# Reshaping an antibody against a DUF1902 protein

A phenylalanine stands out in this binding site, an aromatic ring on a β-strand with a lysine and several aspartates close by in the sequence. It belongs to the target, a DUF1902 domain-containing protein from Acidisoma, and the sequence here may be just one domain of that protein.

Target: MYQIKAFWDADSRMWHGGSDELPQLAVQAPTMEDLIADVRQRIVDVLPMDQHGHRHGDPIAISFIASRSEHVQRRY

The starting binder is an antibody Fv: VH: EVKLVESGGGLVQPGGSLRLSCATSGFTFDNAGMAWVRQPPGKALEWLAFIKNEVFDETTDYSASVKGRFTISRDNSQSILYLQMNTLRAEDSATYYCARTLGVIRTILYWGQGTLVTVSA VL: QVLMTQTPLSLPVSLGDQASISCRSSQSFSEKLAKEFIEWYLQKPGQSPKLLIYKLSNRASGVPDRFSGSGSGTDFTLKISRVEAEDLGVYYCFQSLEVPATFGGGTKLEIK

The predicted pose of the binder on its target:
Amino acid sequence: MYQIKAFWDADSRMWHGGSDELPQLAVQAPTMEDLIADVRQRIVDVLPMDQHGHRHGDPIAISFIASRSEHVQRRY
Amino acid sequence: EVKLVESGGGLVQPGGSLRLSCATSGFTFDNAGMAWVRQPPGKALEWLAFIKNEVFDETTDYSASVKGRFTISRDNSQSILYLQMNTLRAEDSATYYCARTLGVIRTILYWGQGTLVTVSA
Amino acid sequence: QVLMTQTPLSLPVSLGDQASISCRSSQSFSEKLAKEFIEWYLQKPGQSPKLLIYKLSNRASGVPDRFSGSGSGTDFTLKISRVEAEDLGVYYCFQSLEVPATFGGGTKLEIK
Repeated sequence: MYQIKAFWDADSRMWHGGSDELPQLAVQAPTMEDLIADVRQRIVDVLPMDQHGHRHGDPIAISFIASRSEHVQRRY
Repeated sequence: EVKLVESGGGLVQPGGSLRLSCATSGFTFDNAGMAWVRQPPGKALEWLAFIKNEVFDETTDYSASVKGRFTISRDNSQSILYLQMNTLRAEDSATYYCARTLGVIRTILYWGQGTLVTVSA
Repeated sequence: QVLMTQTPLSLPVSLGDQASISCRSSQSFSEKLAKEFIEWYLQKPGQSPKLLIYKLSNRASGVPDRFSGSGSGTDFTLKISRVEAEDLGVYYCFQSLEVPATFGGGTKLEIK
């Protein structure tokens, strides 16, 4: 299973996502829905090859963790 | 306005140590990736080190030329980036730039003005 | 590590000329990877470097449209359609796919 971590960058107004396990996977999107879609399209192109490989057709398990930090104004 | 201000450069003897600081403002430091890049006088830029944000556990990467001698670190409460340089050599003489990157990719969005390190017997 | 070899090392031009700077990588980049991890920086005389081109061909904020980036595989190119005095300085290509990230050796654009 591959863990995809994403965070909101207020300066770019974009979500930025990647994985420590898949260093060639880097995505940026205005919404998490778009980021997830981009990951689905790209992850198969960046999977590592090993001597015994993953079998063709096997599903790829992924999980998403998203972080967004904000300040909320105090009220009277 | 984004500001990156390096300090701590100077003259040091071979084998010595030096700690560079980079004070930052004008962006959300806690979310930024941060890097150090150096440039020996009259020579090309050399990427040295990168530190990720807290979402990626602040993991670090180093160039082979400095791995084991230099340590990148960050203080998110003060918005300061550090470079601890140990076992300095003459070839480490350069201007050292603090750099803000964009998350997990190492694109450098902003550069500081640099601080000069001279390693001389 | 990925070597980025820039040519020429020095590029003398007249103002208004077209300029072309080449960068060759020691490893091949697919089109998708180049569009994520290939960049160009400009260092004007006496200044810090600044981002010029990211994601292979996207101009950074404030960069005029006379600058364009392209390439794939091992060959990447920065073009300036009409050189102006403000364009003088040293251009560096950069890859950040493989650790360590690496700059090219630089190309000095100067008035002949």

Binder residues carry the label VH or VL, and unlabelled residues are the target's. Numbering runs sequentially along each chain and follows no antibody scheme. Every structure and every effect on binding described here is predicted by computation, not measured.

The phenylalanine is Phe7. At the start, VH Asn31, VH Asn53, VH Val55 and VH Phe56 gather around it, while the VL loops reach Gln24, Ala26 and the helical Asp45. Each round makes a mutation in the incumbent, the best design so far, and compares the two.

## Round 1: VH Lys52→Tyr

Q: What happens when VH Lys52, in CDR-H2, becomes tyrosine?

A: The modelled interaction gets weaker, so the starting design remains the incumbent. The lysine forms a salt bridge with Asp20, on a target loop, whereas the tyrosine finds no lasting partner. Contacts also shift elsewhere: VH Thr28 gains a hydrogen bond to Asp11 and CDR-H3 settles against Ala26, while VL Leu33 leaves Gln24 and VL Lys55 leaves Gln28. The likeliest cost is the salt bridge, since a neutral ring cannot offset the aspartate's charge.

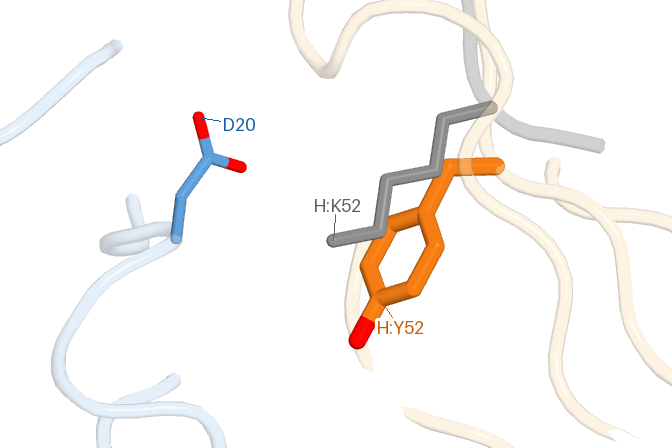
VH Lys52→Tyr beside Asp20, with the old side chain in gray, the new one in orange and the target residue in blue. Dashes in these pictures mark polar contacts in a single prediction; the text goes by what most predictions agree on, which may be fewer bonds.

## Round 2: VL Lys32→Arg

Q: How does the design respond to arginine in place of VL Lys32, in CDR-L1?

A: The modelled interaction stays about the same, and the mutation is not kept. Both side chains form a salt bridge with Asp45. Arginine also hydrogen-bonds to the backbone of Gln41 and lies against Arg42 and Asp45, but this brings its positive charge near that of Arg42. The added contacts and the repulsion may cancel.

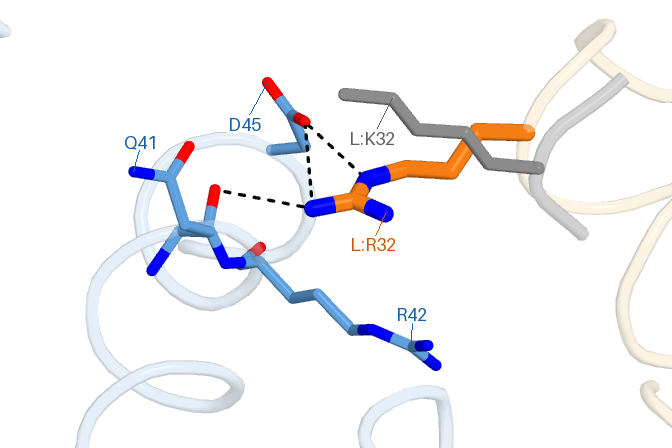
VL Lys32→Arg with the target's Gln41, Arg42 and Asp45.

## Round 3: VL Lys35→Leu

Q: What comes of changing VL Lys35, further along CDR-L1, to leucine?

A: The modelled interaction gets stronger, and this design becomes the incumbent. Neither side chain holds a steady contact with the target. Elsewhere, VL Lys32 loses its salt bridge with Asp45 and VL Leu33 comes away from Gln24, so the contacts do not explain the gain. Replacing a charge with a hydrophobic group may change how the loop sits, but that is conjecture.

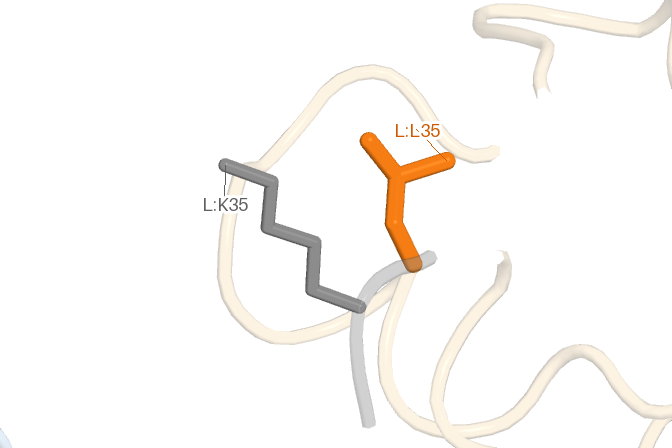
VL Lys35→Leu, with the old binder laid onto the new pose and no target residue near enough to draw.

## Round 4: VL Leu33→Asn

Q: How does asparagine fare in place of VL Leu33, in the same loop?

A: It makes the modelled interaction weaker and is dropped. In the incumbent, the leucine rests against Arg42 and Val46 on the target's helix. Asparagine instead hydrogen-bonds to Gln24 and Arg42 and leans on Gln24, while VL Lys32 regains its salt bridge with Asp45. These polar gains apparently fail to repay the lost hydrophobic contact. Exposed polar groups already bond with water, so pairing them often earns less than covering a nonpolar patch.

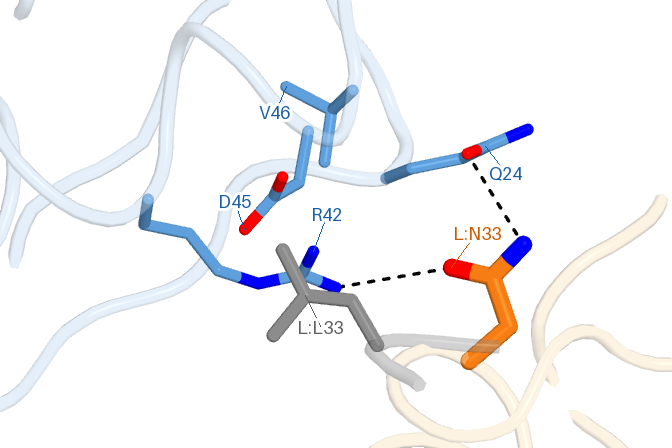
VL Leu33→Asn with the target's Gln24, Arg42, Asp45 and Val46.

## Round 5: VH Ile105→Arg

Q: What follows when VH Ile105, in CDR-H3, becomes arginine?

A: A stronger modelled interaction follows, and the arginine joins VL Leu35 in the new incumbent. Isoleucine only grazes Ala26. The longer arginine lies against that residue and hydrogen-bonds to its backbone, and neighbouring VH Val104 gains contact with His16. The arginine also sits near the like charge of Arg42, but the closer fit and the hydrogen bond seem to outweigh any repulsion.

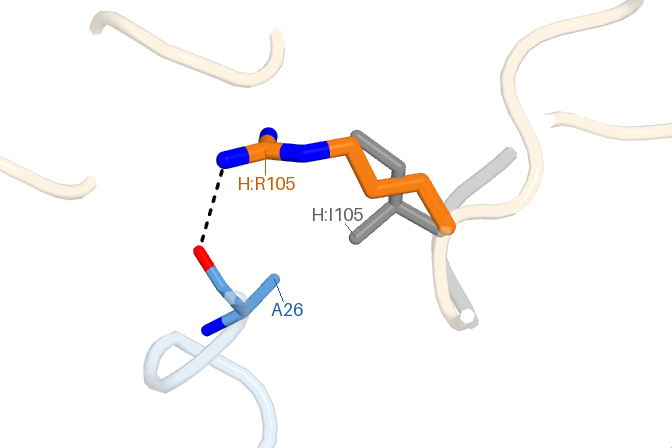
VH Ile105→Arg beside the target's Ala26.

## Round 6: VH Phe56→Leu

Q: What is the effect of leucine in place of VH Phe56, in CDR-H2?

A: The modelled interaction gets weaker, and the incumbent stands. The phenylalanine spreads across Lys5, Phe7 and Gly18, whereas leucine reaches only Lys5. VH Val104 picks up Gly18, but VH Val55 loses its backbone hydrogen bond to Lys5 and VL Leu97 loses touch with Pro23. Glycine has no side chain, so it leaves a flat patch beside Phe7 that a broad ring probably covers better than a branched chain does.

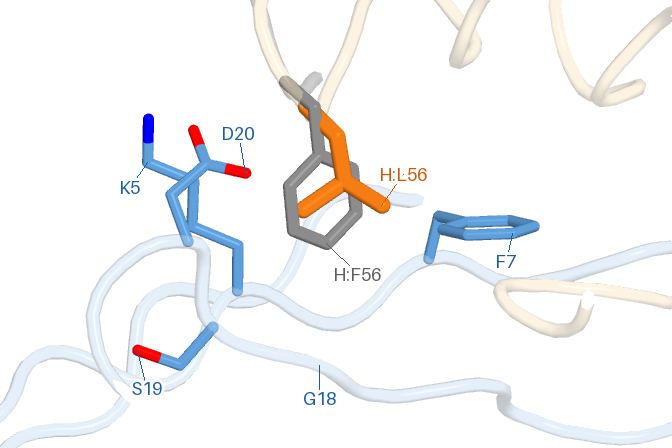
VH Phe56→Leu with the target's Lys5, Phe7, Gly18, Ser19 and Asp20.

## Round 7: VH Thr59→Asp

Q: What does aspartate do in place of VH Thr59, also in CDR-H2?

A: It leaves the modelled interaction essentially unchanged and is not carried forward. Threonine has no consistent contact with the target, while aspartate puts a negative charge near Asp20. VL Glu31 gains packing against Gln24, and the backbone bond from VH Val55 to Lys5 disappears. The like charges cost nothing evident overall, perhaps because water screens them at the edge of the interface.

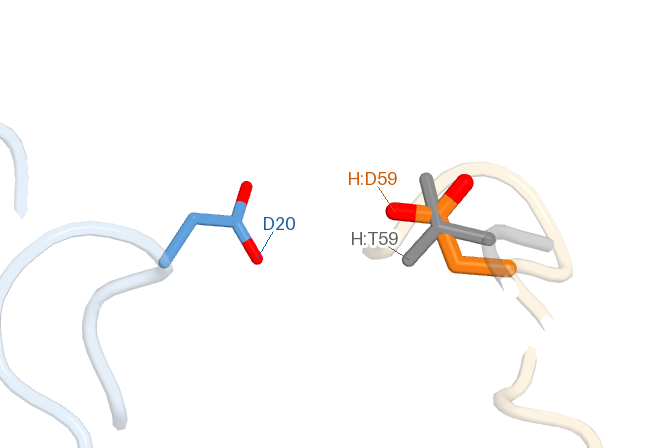
VH Thr59→Asp near the target's Asp20.

## Round 8: VH Phe56→Pro

Q: What happens if VH Phe56 becomes proline?

A: The modelled interaction gets much weaker, and the phenylalanine stays. The variant cannot be placed on the target with confidence, so there are no new contacts to interpret. Proline lacks the broad aromatic face that covers Lys5, Phe7 and Gly18. It also restricts the backbone and has no amide hydrogen, so it may distort CDR-H2 as well.

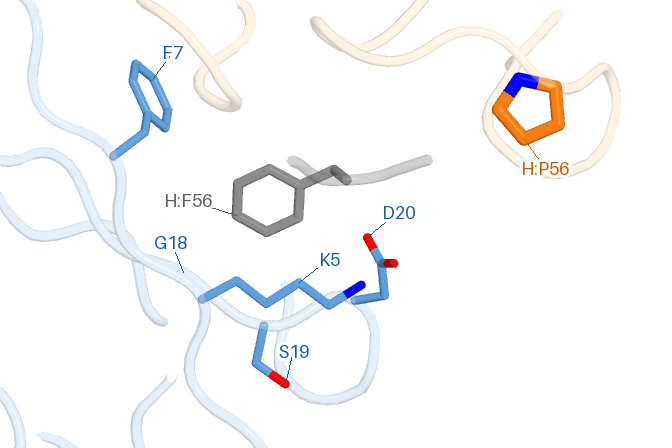
VH Phe56→Pro, with the variant laid onto the earlier design's pose beside Lys5, Phe7, Gly18, Ser19 and Asp20.

## Round 9: VH Phe27→Pro

Q: And what if VH Phe27, in CDR-H1, becomes proline?

A: The modelled interaction holds about level, so the incumbent is retained. The phenylalanine merely brushes Asp11, and proline sits more closely against it. VH Thr28 trades its backbone hydrogen bond to Asp11 for a bond to Asp9. VH Arg100 loses its salt bridge with Asp11, while VH Tyr110 touches that residue and hydrogen-bonds to it. This acidic stretch seems to accept different sets of partners about equally.

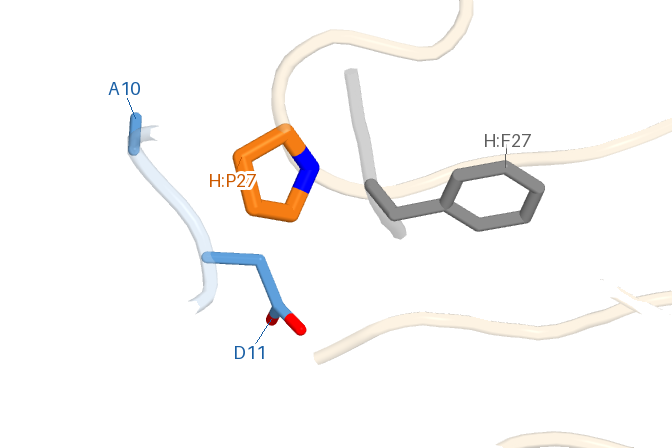
VH Phe27→Pro beside the target's Ala10 and Asp11.

## Round 10: VH Arg105→Lys

Q: How does lysine compare with arginine at VH position 105?

A: With lysine the modelled interaction gets much weaker, and arginine is kept. Lysine still lies against Ala26 but makes no hydrogen bond to its backbone. VL Glu31 also loses a hydrogen bond to Gln24, and VL Leu97 slips off Pro23. Both side chains are positive, so the advantage probably lies in arginine's flat guanidinium group, with its reach and multiple hydrogen-bond donors. Isoleucine lacks the Ala26 bond too and trails arginine by less, so that bond is unlikely to explain the whole drop.

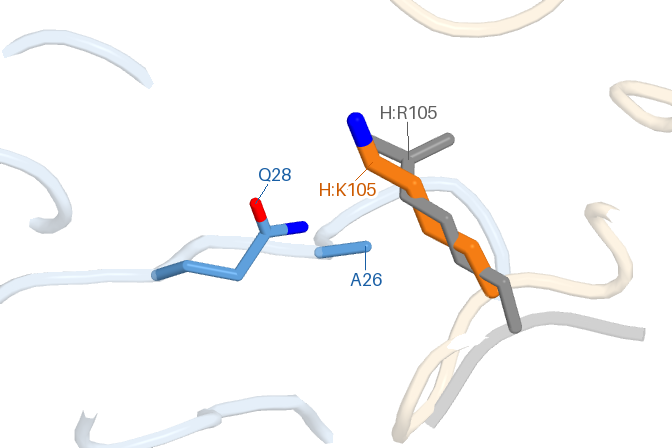
VH Arg105→Lys with the target's Ala26 and Gln28.

## Round 11: VH Val55→Thr

Q: What results from turning VH Val55, in CDR-H2, into threonine?

A: There is no appreciable change in the modelled interaction, and valine remains. Threonine has nearly the same branched shape and keeps the contact with Lys5 and Phe7, although the backbone hydrogen bond to Lys5 is lost. Shape appears to matter more here than that bond or a wholly nonpolar side chain.

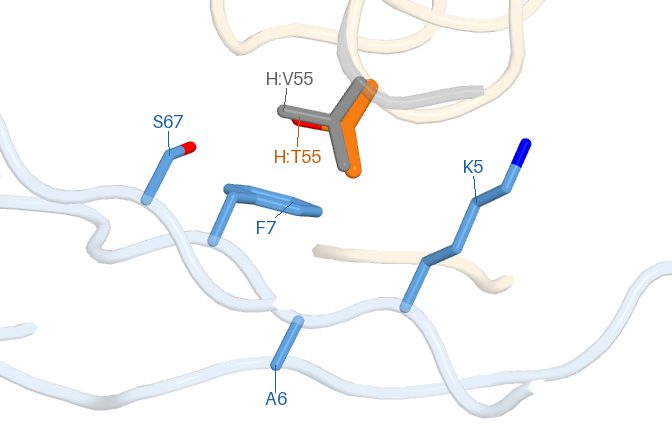
VH Val55→Thr with the target's Lys5, Ala6, Phe7 and Ser67.

## Round 12: VH Asn53→Tyr

Q: What does tyrosine bring in place of VH Asn53, in the same loop?

A: It brings a much weaker modelled interaction, and the incumbent carries on. Both asparagine and tyrosine rest against Phe7, so the contacts do not account for the loss. The larger ring may crowd the residues around Phe7, or asparagine may help hold the loop's shape, as it often does in turns.

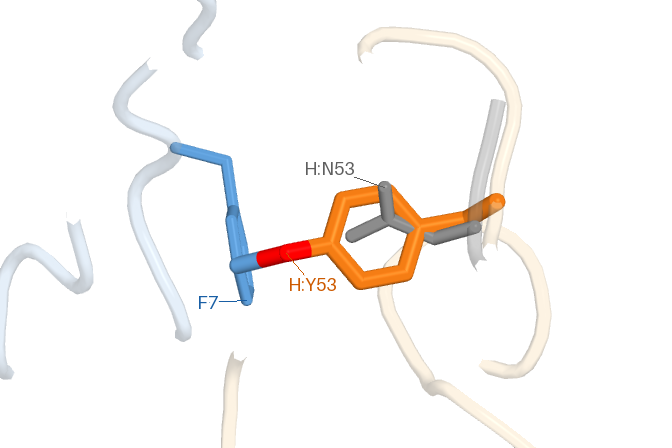
VH Asn53→Tyr beside the target's Phe7.

## Round 13: VL Leu97→Val

Q: What happens when VL Leu97, in CDR-L3, is shortened to valine?

A: The modelled interaction comes out much the same, and the mutation is set aside. Leucine lies against Pro23 and Gln24, while valine gives up that packing and makes a backbone hydrogen bond to Gln24. VL Leu33 shifts from Arg42 toward Gln24, VL Glu31 loses its bond to Gln24, and VH Leu102 replaces VH Val104 against His16. These exchanges seem to balance.

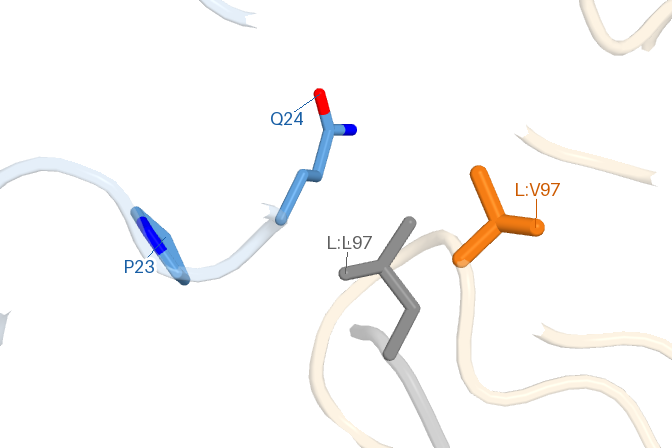
VL Leu97→Val with the target's Pro23 and Gln24.

## Round 14: VH Asp57→Glu

Q: What is the result of lengthening VH Asp57, in CDR-H2, to glutamate?

A: The modelled interaction is neither clearly stronger nor weaker, so aspartate stays. Either acid forms a salt bridge with Lys5, whose flexible side chain can presumably adjust to the extra length. The backbone bond from VH Val55 to Lys5 goes again, with no evident penalty.

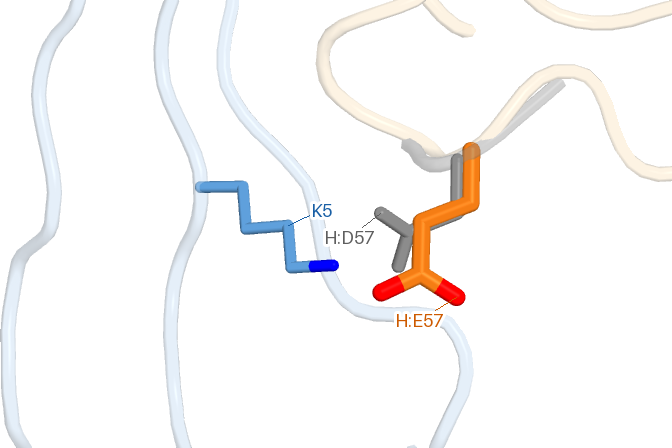
VH Asp57→Glu beside the target's Lys5.

## Round 15: VH Phe56→Thr

Q: How does the design fare with threonine in place of VH Phe56?

A: The modelled interaction gets much weaker, leaving the incumbent in place. Where the ring covers Lys5, Phe7 and Gly18, threonine only skims Lys5, Phe7 and Asp20. VH Val55 loses both its packing and its backbone bond with Lys5 and touches Ser67 instead, while VH Val104 leaves His16. Taken with leucine and proline, this suggests that the patch needs a large, flat, nonpolar side chain. Leucine, the nearest in size and character, loses least.

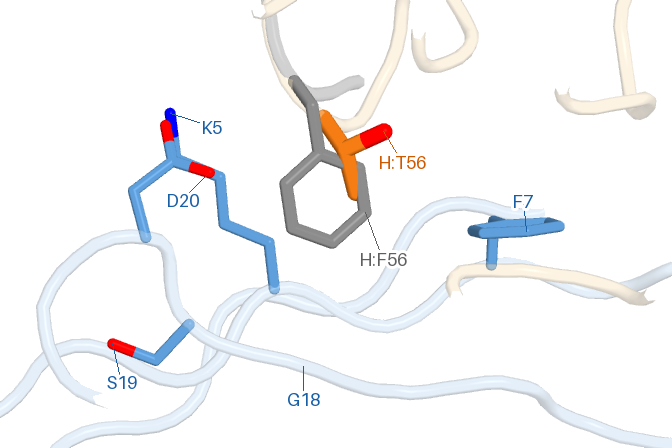
VH Phe56→Thr with the target's Lys5, Phe7, Gly18, Ser19 and Asp20.

## The resulting design

The best design carries VL Lys35→Leu and VH Ile105→Arg. Its modelled interaction is much stronger than that of the starting antibody, and its interface is predicted with confidence.

Final sequences: VH: EVKLVESGGGLVQPGGSLRLSCATSGFTFDNAGMAWVRQPPGKALEWLAFIKNEVFDETTDYSASVKGRFTISRDNSQSILYLQMNTLRAEDSATYYCARTLGVRRTILYWGQGTLVTVSA VL: QVLMTQTPLSLPVSLGDQASISCRSSQSFSEKLALEFIEWYLQKPGQSPKLLIYKLSNRASGVPDRFSGSGSGTDFTLKISRVEAEDLGVYYCFQSLEVPATFGGGTKLEIK

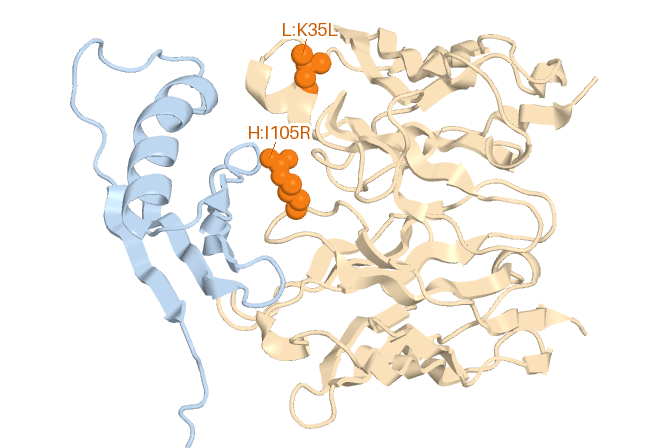
The whole final complex, with the target in pale blue, the binder in pale orange and the side chains that differ from the start as orange spheres.

## What this target wants from a binder

The predictions favor a close fit around Phe7, with an aromatic ring at VH 56 spanning Lys5, Phe7 and Gly18, a compact asparagine at VH 53, and valine or threonine at VH 55. Beside this core they favor lysine at VH 52 facing Asp20, and they accept either acid at VH 57 facing Lys5. VH Arg100 pairs with Asp9 and Asp11, and VH Val104 touches Phe7, His16, Gly17 and Ala26, though neither is tested by mutation.

Toward the other side of the site, the models prefer arginine at VH 105 to bond with the backbone of Ala26, and a hydrophobic leucine at VL 33 against Arg42 and Val46. Leucine is also favored over lysine at VL 35, for reasons the contacts leave open. The substitutions tried at VH 27, VH 59, VL 32 and VL 97 make little predicted difference.

The predictions argue against smaller, nonaromatic residues at VH 56, tyrosine at VH 52 or VH 53, and giving up the nonpolar contact at VL 33 for hydrogen bonds. They also warn against treating lysine as a stand-in for arginine at VH 105.